# Reading a Nanobody Interface, One Substitution at a Time

The surface covered here combines a proline-rich loop, a stretch of helix and the residues just past that helix. It belongs to a Crp/Fnr family transcriptional regulator from Pseudomonadota, and the binder is a nanobody. Every structure and every verdict on binding below is computed from predicted models; nothing has been measured at the bench.

Target sequence: MPTDESRLLELFNELNEADRHALIRYAEFLAGRPVAGLPQPQAAAPAEPVLPETPKPIPRPESESVIKAVKRLSESYYMLDKNKLLNETSPLVTEHVMYGKAAEEVIDRLETVFEEHYQAYLERWS

Starting binder sequence: QVQLQESGGGLVQAGGSLRLSCAGSGRTSGIYEMAWFRQAPGKEREFVSSISMGDDVTVYRDSVKGRFTIARDNAANAVYLQMNSLKPEDTAVYYCAAGLSGIPRAYWGQGTQVTVSS

Co-folded model of the target and the binder:
């Protein structure tokens, strides 16, 4: 207890001025006080954008596989919840793979699913 | 500091058109997105449309798609919202908003009233 205080003061006295300031700012951080002049690292949550994120403009190719289309749409709509999208996109991929539905038709449906989820995302911004 | 000024609101009959403008002043070079929001009395503010300043990608809420068009004036620090086929449900105060790189809050204008009579 008193030993820790004595050691801290001894070390502080051995530091140059810049390092003394750094030590004080670190101590303020540990004590839960604001650290002057430094941005605080965000603990658990990344900074949210202040306006809705917009889709990346990736043009649909004249011809593409259903798998390439899912990758393209996922990249365009990067802000959407991948787990929710998987629940709706997996049946559509199955229609192509298992039941032979044309790729173009399935891709049209995939684009609709992604746009619908994006509209739900926009509604969170109120 | 950025300041936003909306204009172009007014009273119009259903089916009519209005064009809202939002002019930015101050340090506008860092704006990465501009958007329109609206708030009807007793309701929460809701997103209407946005445009990304880098690639001009536009976004619309479903209820205004095909009726509203957002565009920017390349010669000015301004965006506008062309509102066609207006409905009484579009009645609200319309707010312009801007997001700036590195700033954790959006800048908001004071709003302009749009009233659509049946």
């Amino acid at each position: 207890m008193p030993t820790d205080e004595s050691r801290l003061l001894e070390l502080f006295n051995e530091l140059n001025e810049a390092d003394r300031h750094a030590l004080i700012r670190y101590a303020e951080f540990l004590a839960g006080r604001p650290v002057a002049g430094l941005p605080q690292p965000q603990a658990a949550a990344p900074a949210e954008p202040v306006l809705p994120e917009t889709p990346k403009p990736i043009p649909r190719p004249e011809s593409e596989s259903v798998i390439k289309a899912v990758k393209r749409l996922s990249e365009s709509y990067y802000m959407l919840d991948k787990n929710k999208l998987l629940n709706e996109t997996s049946p559509l991929v199955t229609e192509h793979v298992m039941y032979g539905k044309a790729a173009e038709e399935v891709i049209d449906r995939l684009e609709t699913v992604f746009e619908e989820h994006y509209q739900a995302y926009l509604e969170r911004w109120s | 500091q950025v300041q936003l000024q909306e204009s172009g609101g007014g009273l119009v009959q259903a089916g009519g058109s209005l064009r809202l403008s939002c002019a930015g002043s101050g340090r506008t070079s860092g704006i990465y997105e501009m958007a329109w929001f609206r708030q009807a009395p007793g309701k929460e503010r809701e997103f209407v449309s946005s445009i990304s300043m880098g690639d001009d990608v536009t976004v619309y809420r479903d209820s205004v798609k095909g009726r509203f068009t957002i565009a920017r004036d390349n010669a000015a620090n301004a965006v506008y919202l062309q509102m066609n086929s207006l409905k009484p449900e579009d009645t609200a105060v319309y707010y312009c908003a801007a997001g700036l790189s590195g700033i954790p809050r959006a800048y908001w204008g004071q709003g302009t009233q749009v009233t659509v009579s049946s």

Numbering simply counts along each chain as shown. On the target, the loop contributes Val50, Leu51, Pro52, Thr54, Pro55 and Pro57; the helix contributes Glu115, Tyr118, Gln119 and Leu122; Trp125 and Ser126 follow. The surface is largely nonpolar, with an acidic and polar edge.

In the starting model, the binder's Glu33, Ala35, Phe37 and Ala106 all lie against target Leu51. Binder Phe47 meets Pro52 and Leu122, while Val59 meets Thr54 and Tyr118. At the polar edge, binder Lys65 forms a salt bridge with target Glu115, and Asp62 hydrogen-bonds to Gln119 but sits near the like-charged Glu115.

Each mutant is compared with the reference, meaning the best design so far.

## 1. Glu33Gln

What happens when an acidic side chain in CDR1 becomes its neutral, similarly sized counterpart? In the starting binder, Glu33 rests against target Leu51.

Result: Predicted affinity rises, and the mutant becomes the reference. Gln33 keeps the contact with Leu51 and adds a hydrogen bond to the backbone of target Pro52. That added bond, made without a negative charge, probably accounts for the gain.

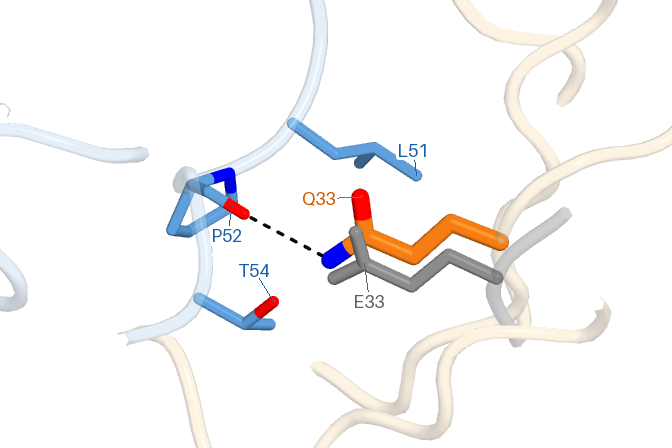
Close-up of Glu33Gln, with the old side chain in gray, the new one in orange and target residues Leu51, Pro52 and Thr54 in blue. These views use one predicted model apiece and draw its polar contacts as dashes; only those that persist from model to model count as bonds in the text.

## 2. Arg105Leu

Can a greasy side chain replace a charged one in CDR3? The reference's Arg105 only grazes target Val50.

Result: The substitution is expected to hurt badly, so the reference stays. The model no longer places the binder dependably, which leaves no trustworthy new contacts to read. Losing the positive charge may matter, but the slight contact with Val50 does not explain so large a drop.

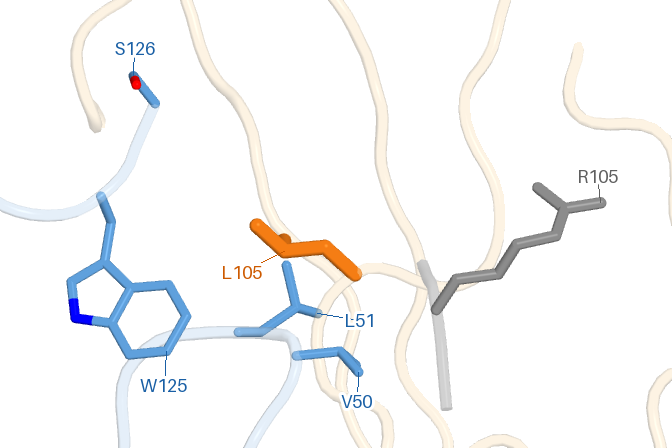
Close-up of Arg105Leu, with the mutant laid onto the earlier design's pose and target residues Val50, Leu51, Trp125 and Ser126 drawn.

## 3. Ser52Ala

How much is one hydrogen bond worth? Ser52, in CDR2 of the binder, makes one to target Thr54, and alanine cannot replace it.

Result: Predicted affinity hardly moves, and the reference is kept. Ala52 has only a faint contact with Thr54. The lost bond seems to contribute little overall in this model.

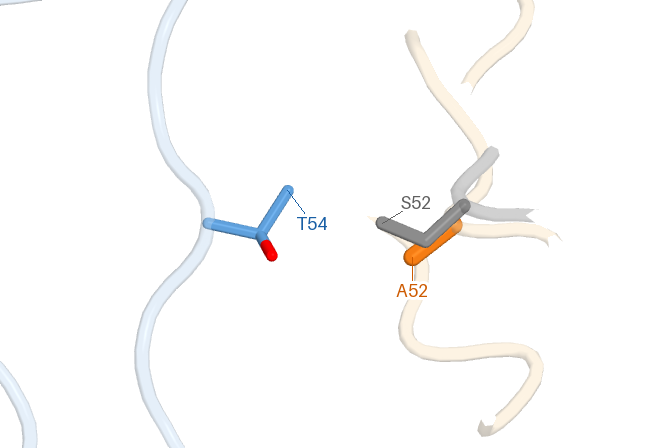
Close-up of Ser52Ala beside target residue Thr54.

## 4. Gly99Ala

Does a single methyl group matter in CDR3? Gly99 of the reference has no side chain to offer and makes only light contact with target Val50 and Leu51.

Result: This mutant is expected to help, and it takes over as the reference. Ala99 now sits firmly against both Val50 and Leu51, although the binder's Ala106 gives up its contact with Val50. A small nonpolar group probably suits these two nonpolar target residues.

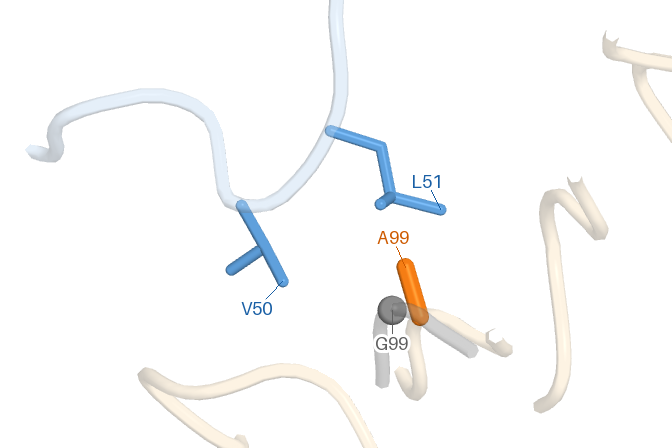
Close-up of Gly99Ala with target residues Val50 and Leu51.

## 5. Pro104Asp

Will a negative charge be tolerated near the end of CDR3? Pro104 in the reference makes marginal contact with target Val50.

Result: The prediction is about level with the reference, which does not change. Asp104 touches Val50 just as lightly, while the binder's Ala35 gains a contact with target Leu51. With so little contact at position 104 before or after, a small effect is unsurprising.

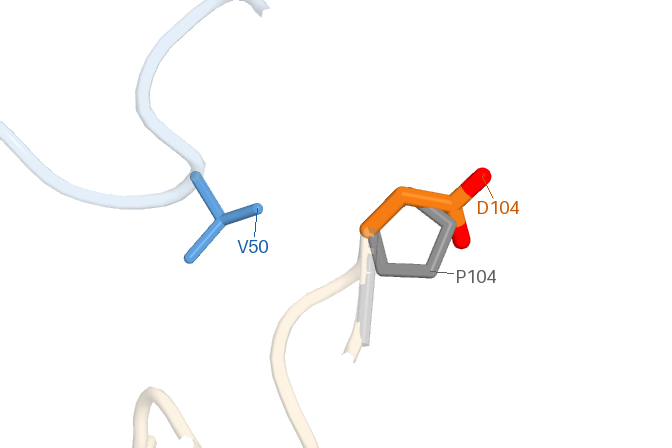
Close-up of Pro104Asp with target residue Val50.

## 6. Val59Trp

Would a large aromatic ring fill the CDR2 side of the interface better? The reference's Val59 lies against target Thr54, Tyr118 and Leu122.

Result: Predicted affinity falls steeply, and the substitution is dropped. Trp59 keeps those three contacts and adds target Pro55, but its surroundings change. Binder Ser52 loses its bond to Thr54, Val57 leaves Pro57, and Asp62 now has target Glu123 as its like-charged neighbor instead of Glu115. The ring is probably too bulky to fit without disturbing nearby contacts.

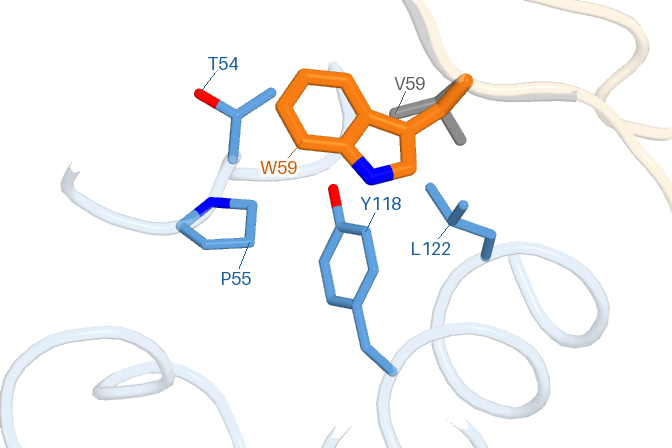
Close-up of Val59Trp, with the old binder laid onto the new pose and target residues Thr54, Pro55, Tyr118 and Leu122 drawn.

## 7. Gln33Arg

Can a longer, positively charged side chain do the work of Gln33? In the reference, Gln33 covers target Leu51 and hydrogen-bonds to the backbone of Pro52.

Result: The mutant is predicted to bind far more weakly, so Gln33 remains. Arg33 retains both contacts. Elsewhere, binder Phe37 loses target Ser126 and Ser52 loses its bond to Thr54. The contacts at position 33 therefore do not explain the drop; the added size or charge may be at fault.

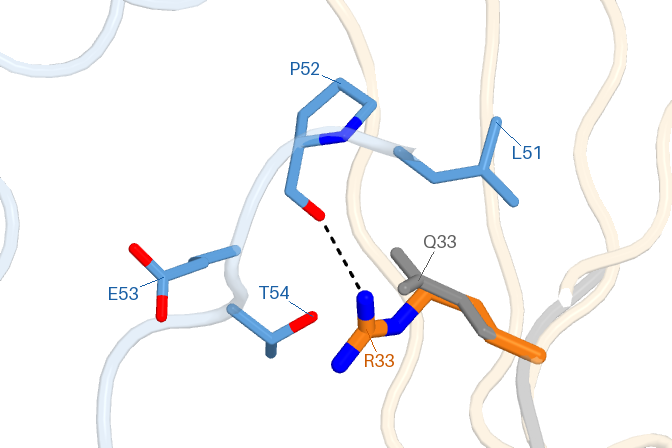
Close-up of Gln33Arg with target residues Leu51, Pro52, Glu53 and Thr54.

## 8. Ala99Met

If a methyl group fits at position 99, does a longer nonpolar chain fit too? Ala99 in the reference sits against target Val50 and Leu51.

Result: A large fall in predicted affinity follows, and Ala99 stays. No reliable placement of the binder emerges, so its new contacts cannot be read. Methionine shares alanine's nonpolar character, which makes its extra size the likelier problem.

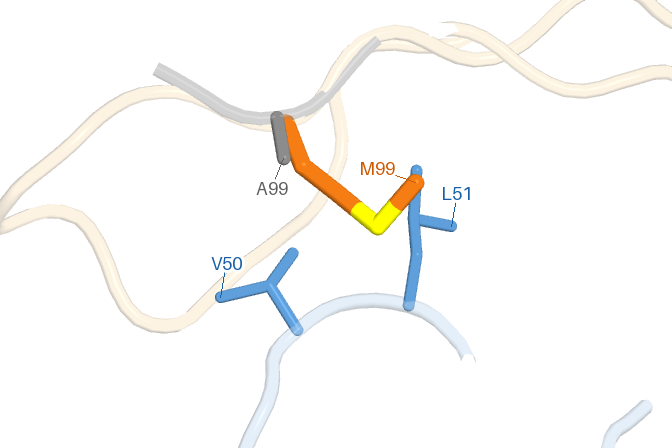
Close-up of Ala99Met, with the mutant laid onto the earlier design's pose and target residues Val50 and Leu51 drawn.

## 9. Ala98Pro

What if the neighboring CDR3 residue becomes proline? The reference's Ala98 has only a slight contact with target Leu51.

Result: The substitution is expected to hurt severely, leaving the reference in place. Once more the modelled pose is too uncertain to interpret. Proline's rigid ring may disturb the loop, since the small contact being replaced cannot account for the loss.

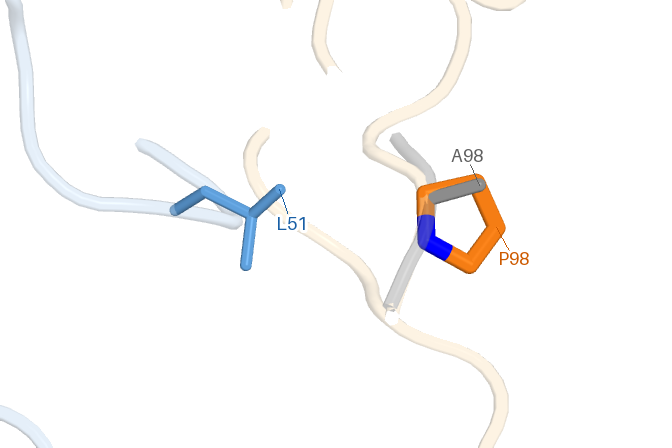
Close-up of Ala98Pro, with the mutant laid onto the earlier design's pose and target residue Leu51 drawn.

## 10. Val59Met

Could a flexible nonpolar chain succeed at position 59? Val59 of the reference still touches target Thr54, Tyr118 and Leu122.

Result: Predicted affinity drops markedly, and valine is retained. Met59 reaches target Pro55 but gives up Leu122. Like tryptophan, methionine is larger than valine, so excess size is a plausible shared cause.

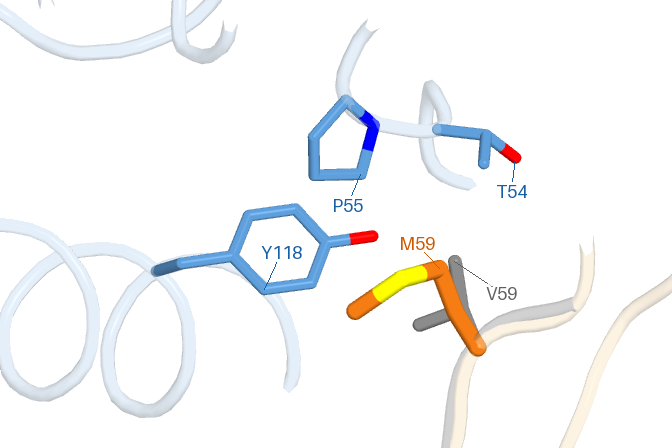
Close-up of Val59Met, with the old binder laid onto the new pose and target residues Thr54, Pro55 and Tyr118 drawn.

## 11. Ser50Thr

Does one extra methyl group make a difference in CDR2? Ser50 in the reference just brushes target Thr54.

Result: Predicted affinity rises, so this mutant becomes the reference. Thr50 lightly touches both Pro52 and Thr54 on the target, and binder Ala35 gains Leu51, while Ser52 loses its bond to Thr54. The added nonpolar surface may help, though these modest contacts give only a partial explanation.

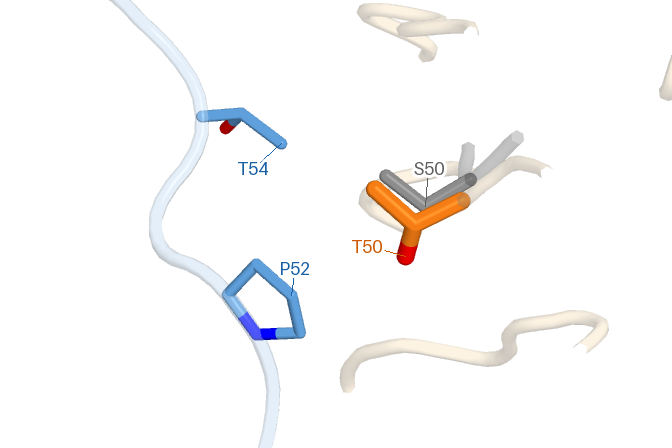
Close-up of Ser50Thr with target residues Pro52 and Thr54.

## 12. Gln33Ile

Can a branched nonpolar side chain take over from Gln33? The reference residue combines its contact with target Leu51 and a hydrogen bond to the Pro52 backbone.

Result: This change is expected to hurt strongly, and it is not carried forward. The binder's position can no longer be modelled with confidence. Isoleucine's side chain cannot hydrogen-bond, so the lost polarity is a likely contributor.

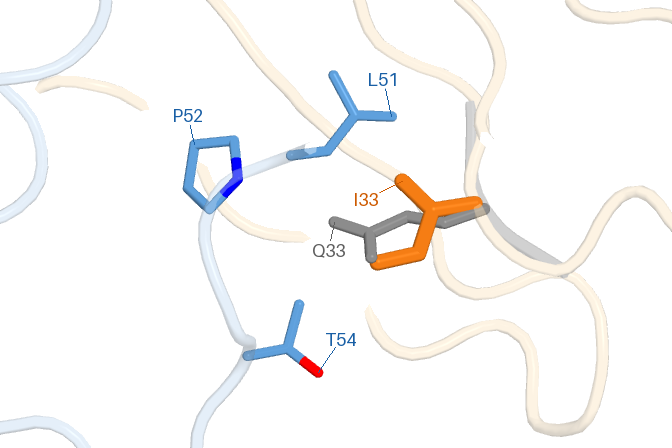
Close-up of Gln33Ile, with the mutant laid onto the earlier design's pose and target residues Leu51, Pro52 and Thr54 drawn.

## 13. Ser101Arg

Can a long, charged side chain find a partner from CDR3? Ser101 in the reference has no lasting contact with the target.

Result: The outlook is much the same as before, and the reference stands. Arg101 finds no steady target contact either, which fits the lack of a clear effect.

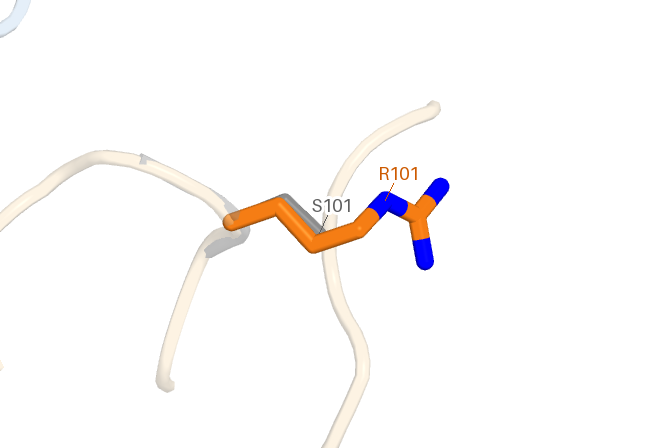
Close-up of Ser101Arg, with the old binder laid onto the new pose and no target residue near enough to be drawn.

## 14. Gln33Thr

Is a shorter polar side chain enough at position 33? Gln33 still holds target Leu51 and the backbone of Pro52.

Result: Predicted affinity falls by a wide margin, and glutamine remains. Thr33 touches Leu51 but loses the Pro52 bond. Binder Ala35 also leaves Leu51, despite new contacts from Asp55 to target Pro57, Ala97 to Leu51 and Ala106 to Val50. Threonine is polar but shorter, so reach probably matters.

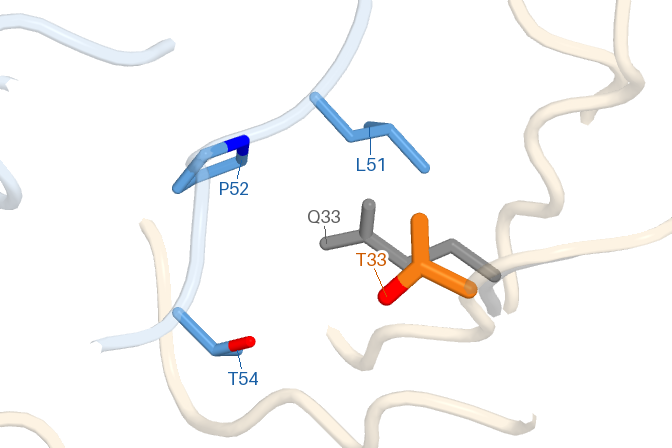
Close-up of Gln33Thr with target residues Leu51, Pro52 and Thr54.

## 15. Gln33Leu

Would leucine, nonpolar and larger than threonine, serve better against target Leu51? It replaces the same Gln33, with the same two contacts.

Result: The mutant is expected to be much weaker, and the reference is unchanged. Leu33 keeps Leu51 but not the Pro52 bond. Binder Ala97 and Ala106 gain Leu51 while Ala35 loses it. Nonpolar contact alone apparently does not make up for the missing polar one.

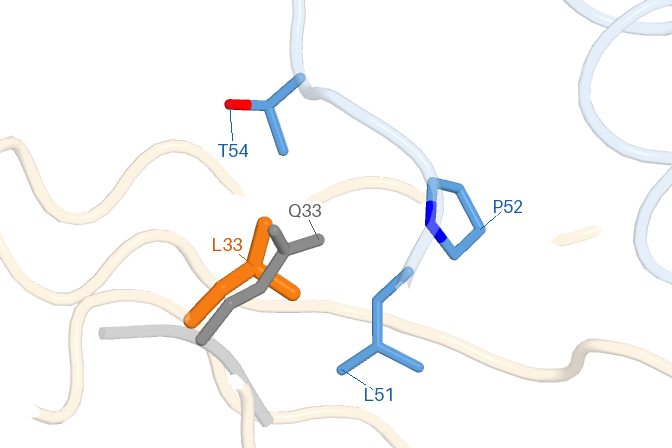
Close-up of Gln33Leu with target residues Leu51, Pro52 and Thr54.

## The final design

The best design overall is the mutant from section 11, carrying Glu33Gln/Gly99Ala/Ser50Thr. Its predicted affinity is far above that of the starting binder, and its modelled interface is confident.

Final binder sequence: QVQLQESGGGLVQAGGSLRLSCAGSGRTSGIYQMAWFRQAPGKEREFVSTISMGDDVTVYRDSVKGRFTIARDNAANAVYLQMNSLKPEDTAVYYCAAALSGIPRAYWGQGTQVTVSS

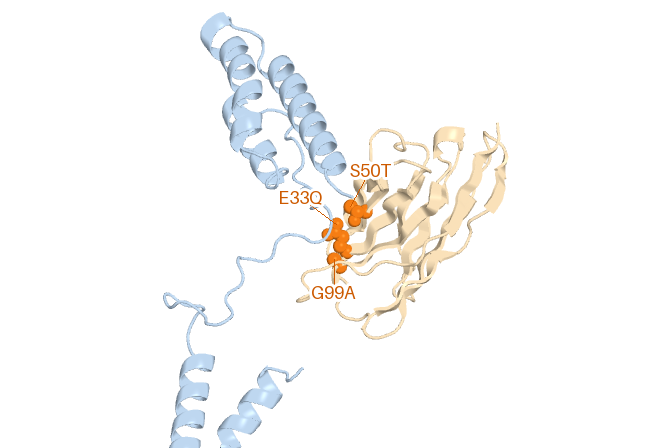
The whole final complex, with the target in pale blue, the binder in pale orange and the side chains that differ from the start shown as orange spheres.

## What this target wants from a binder

The predictions favor glutamine at binder position 33, where it can cover target Leu51 and hydrogen-bond to the Pro52 backbone. That bond is not sufficient, since arginine keeps it and still fares far worse. Threonine, leucine and isoleucine are also best avoided there.

Small side chains are favored at two other positions. Alanine does better than glycine or methionine at 99, against Val50 and Leu51, and valine does better than tryptophan or methionine at 59, near Tyr118. Threonine is modestly supported at 50. In CDR3, keeping Ala98 and Arg105 looks wise, though the contacts do not show why. Positions 52, 101 and 104 appear more tolerant of the single changes tried.

The rest of the interface was never varied, so its lessons rest on contacts alone. Binder Phe37 and Phe47 offer aromatic surface to the nonpolar patch, Lys65 pairs its positive charge with Glu115, and Tyr60 and Asp62 hydrogen-bond to Gln119. Keeping these while avoiding extra bulk at 59 and 99 is what the predictions favor.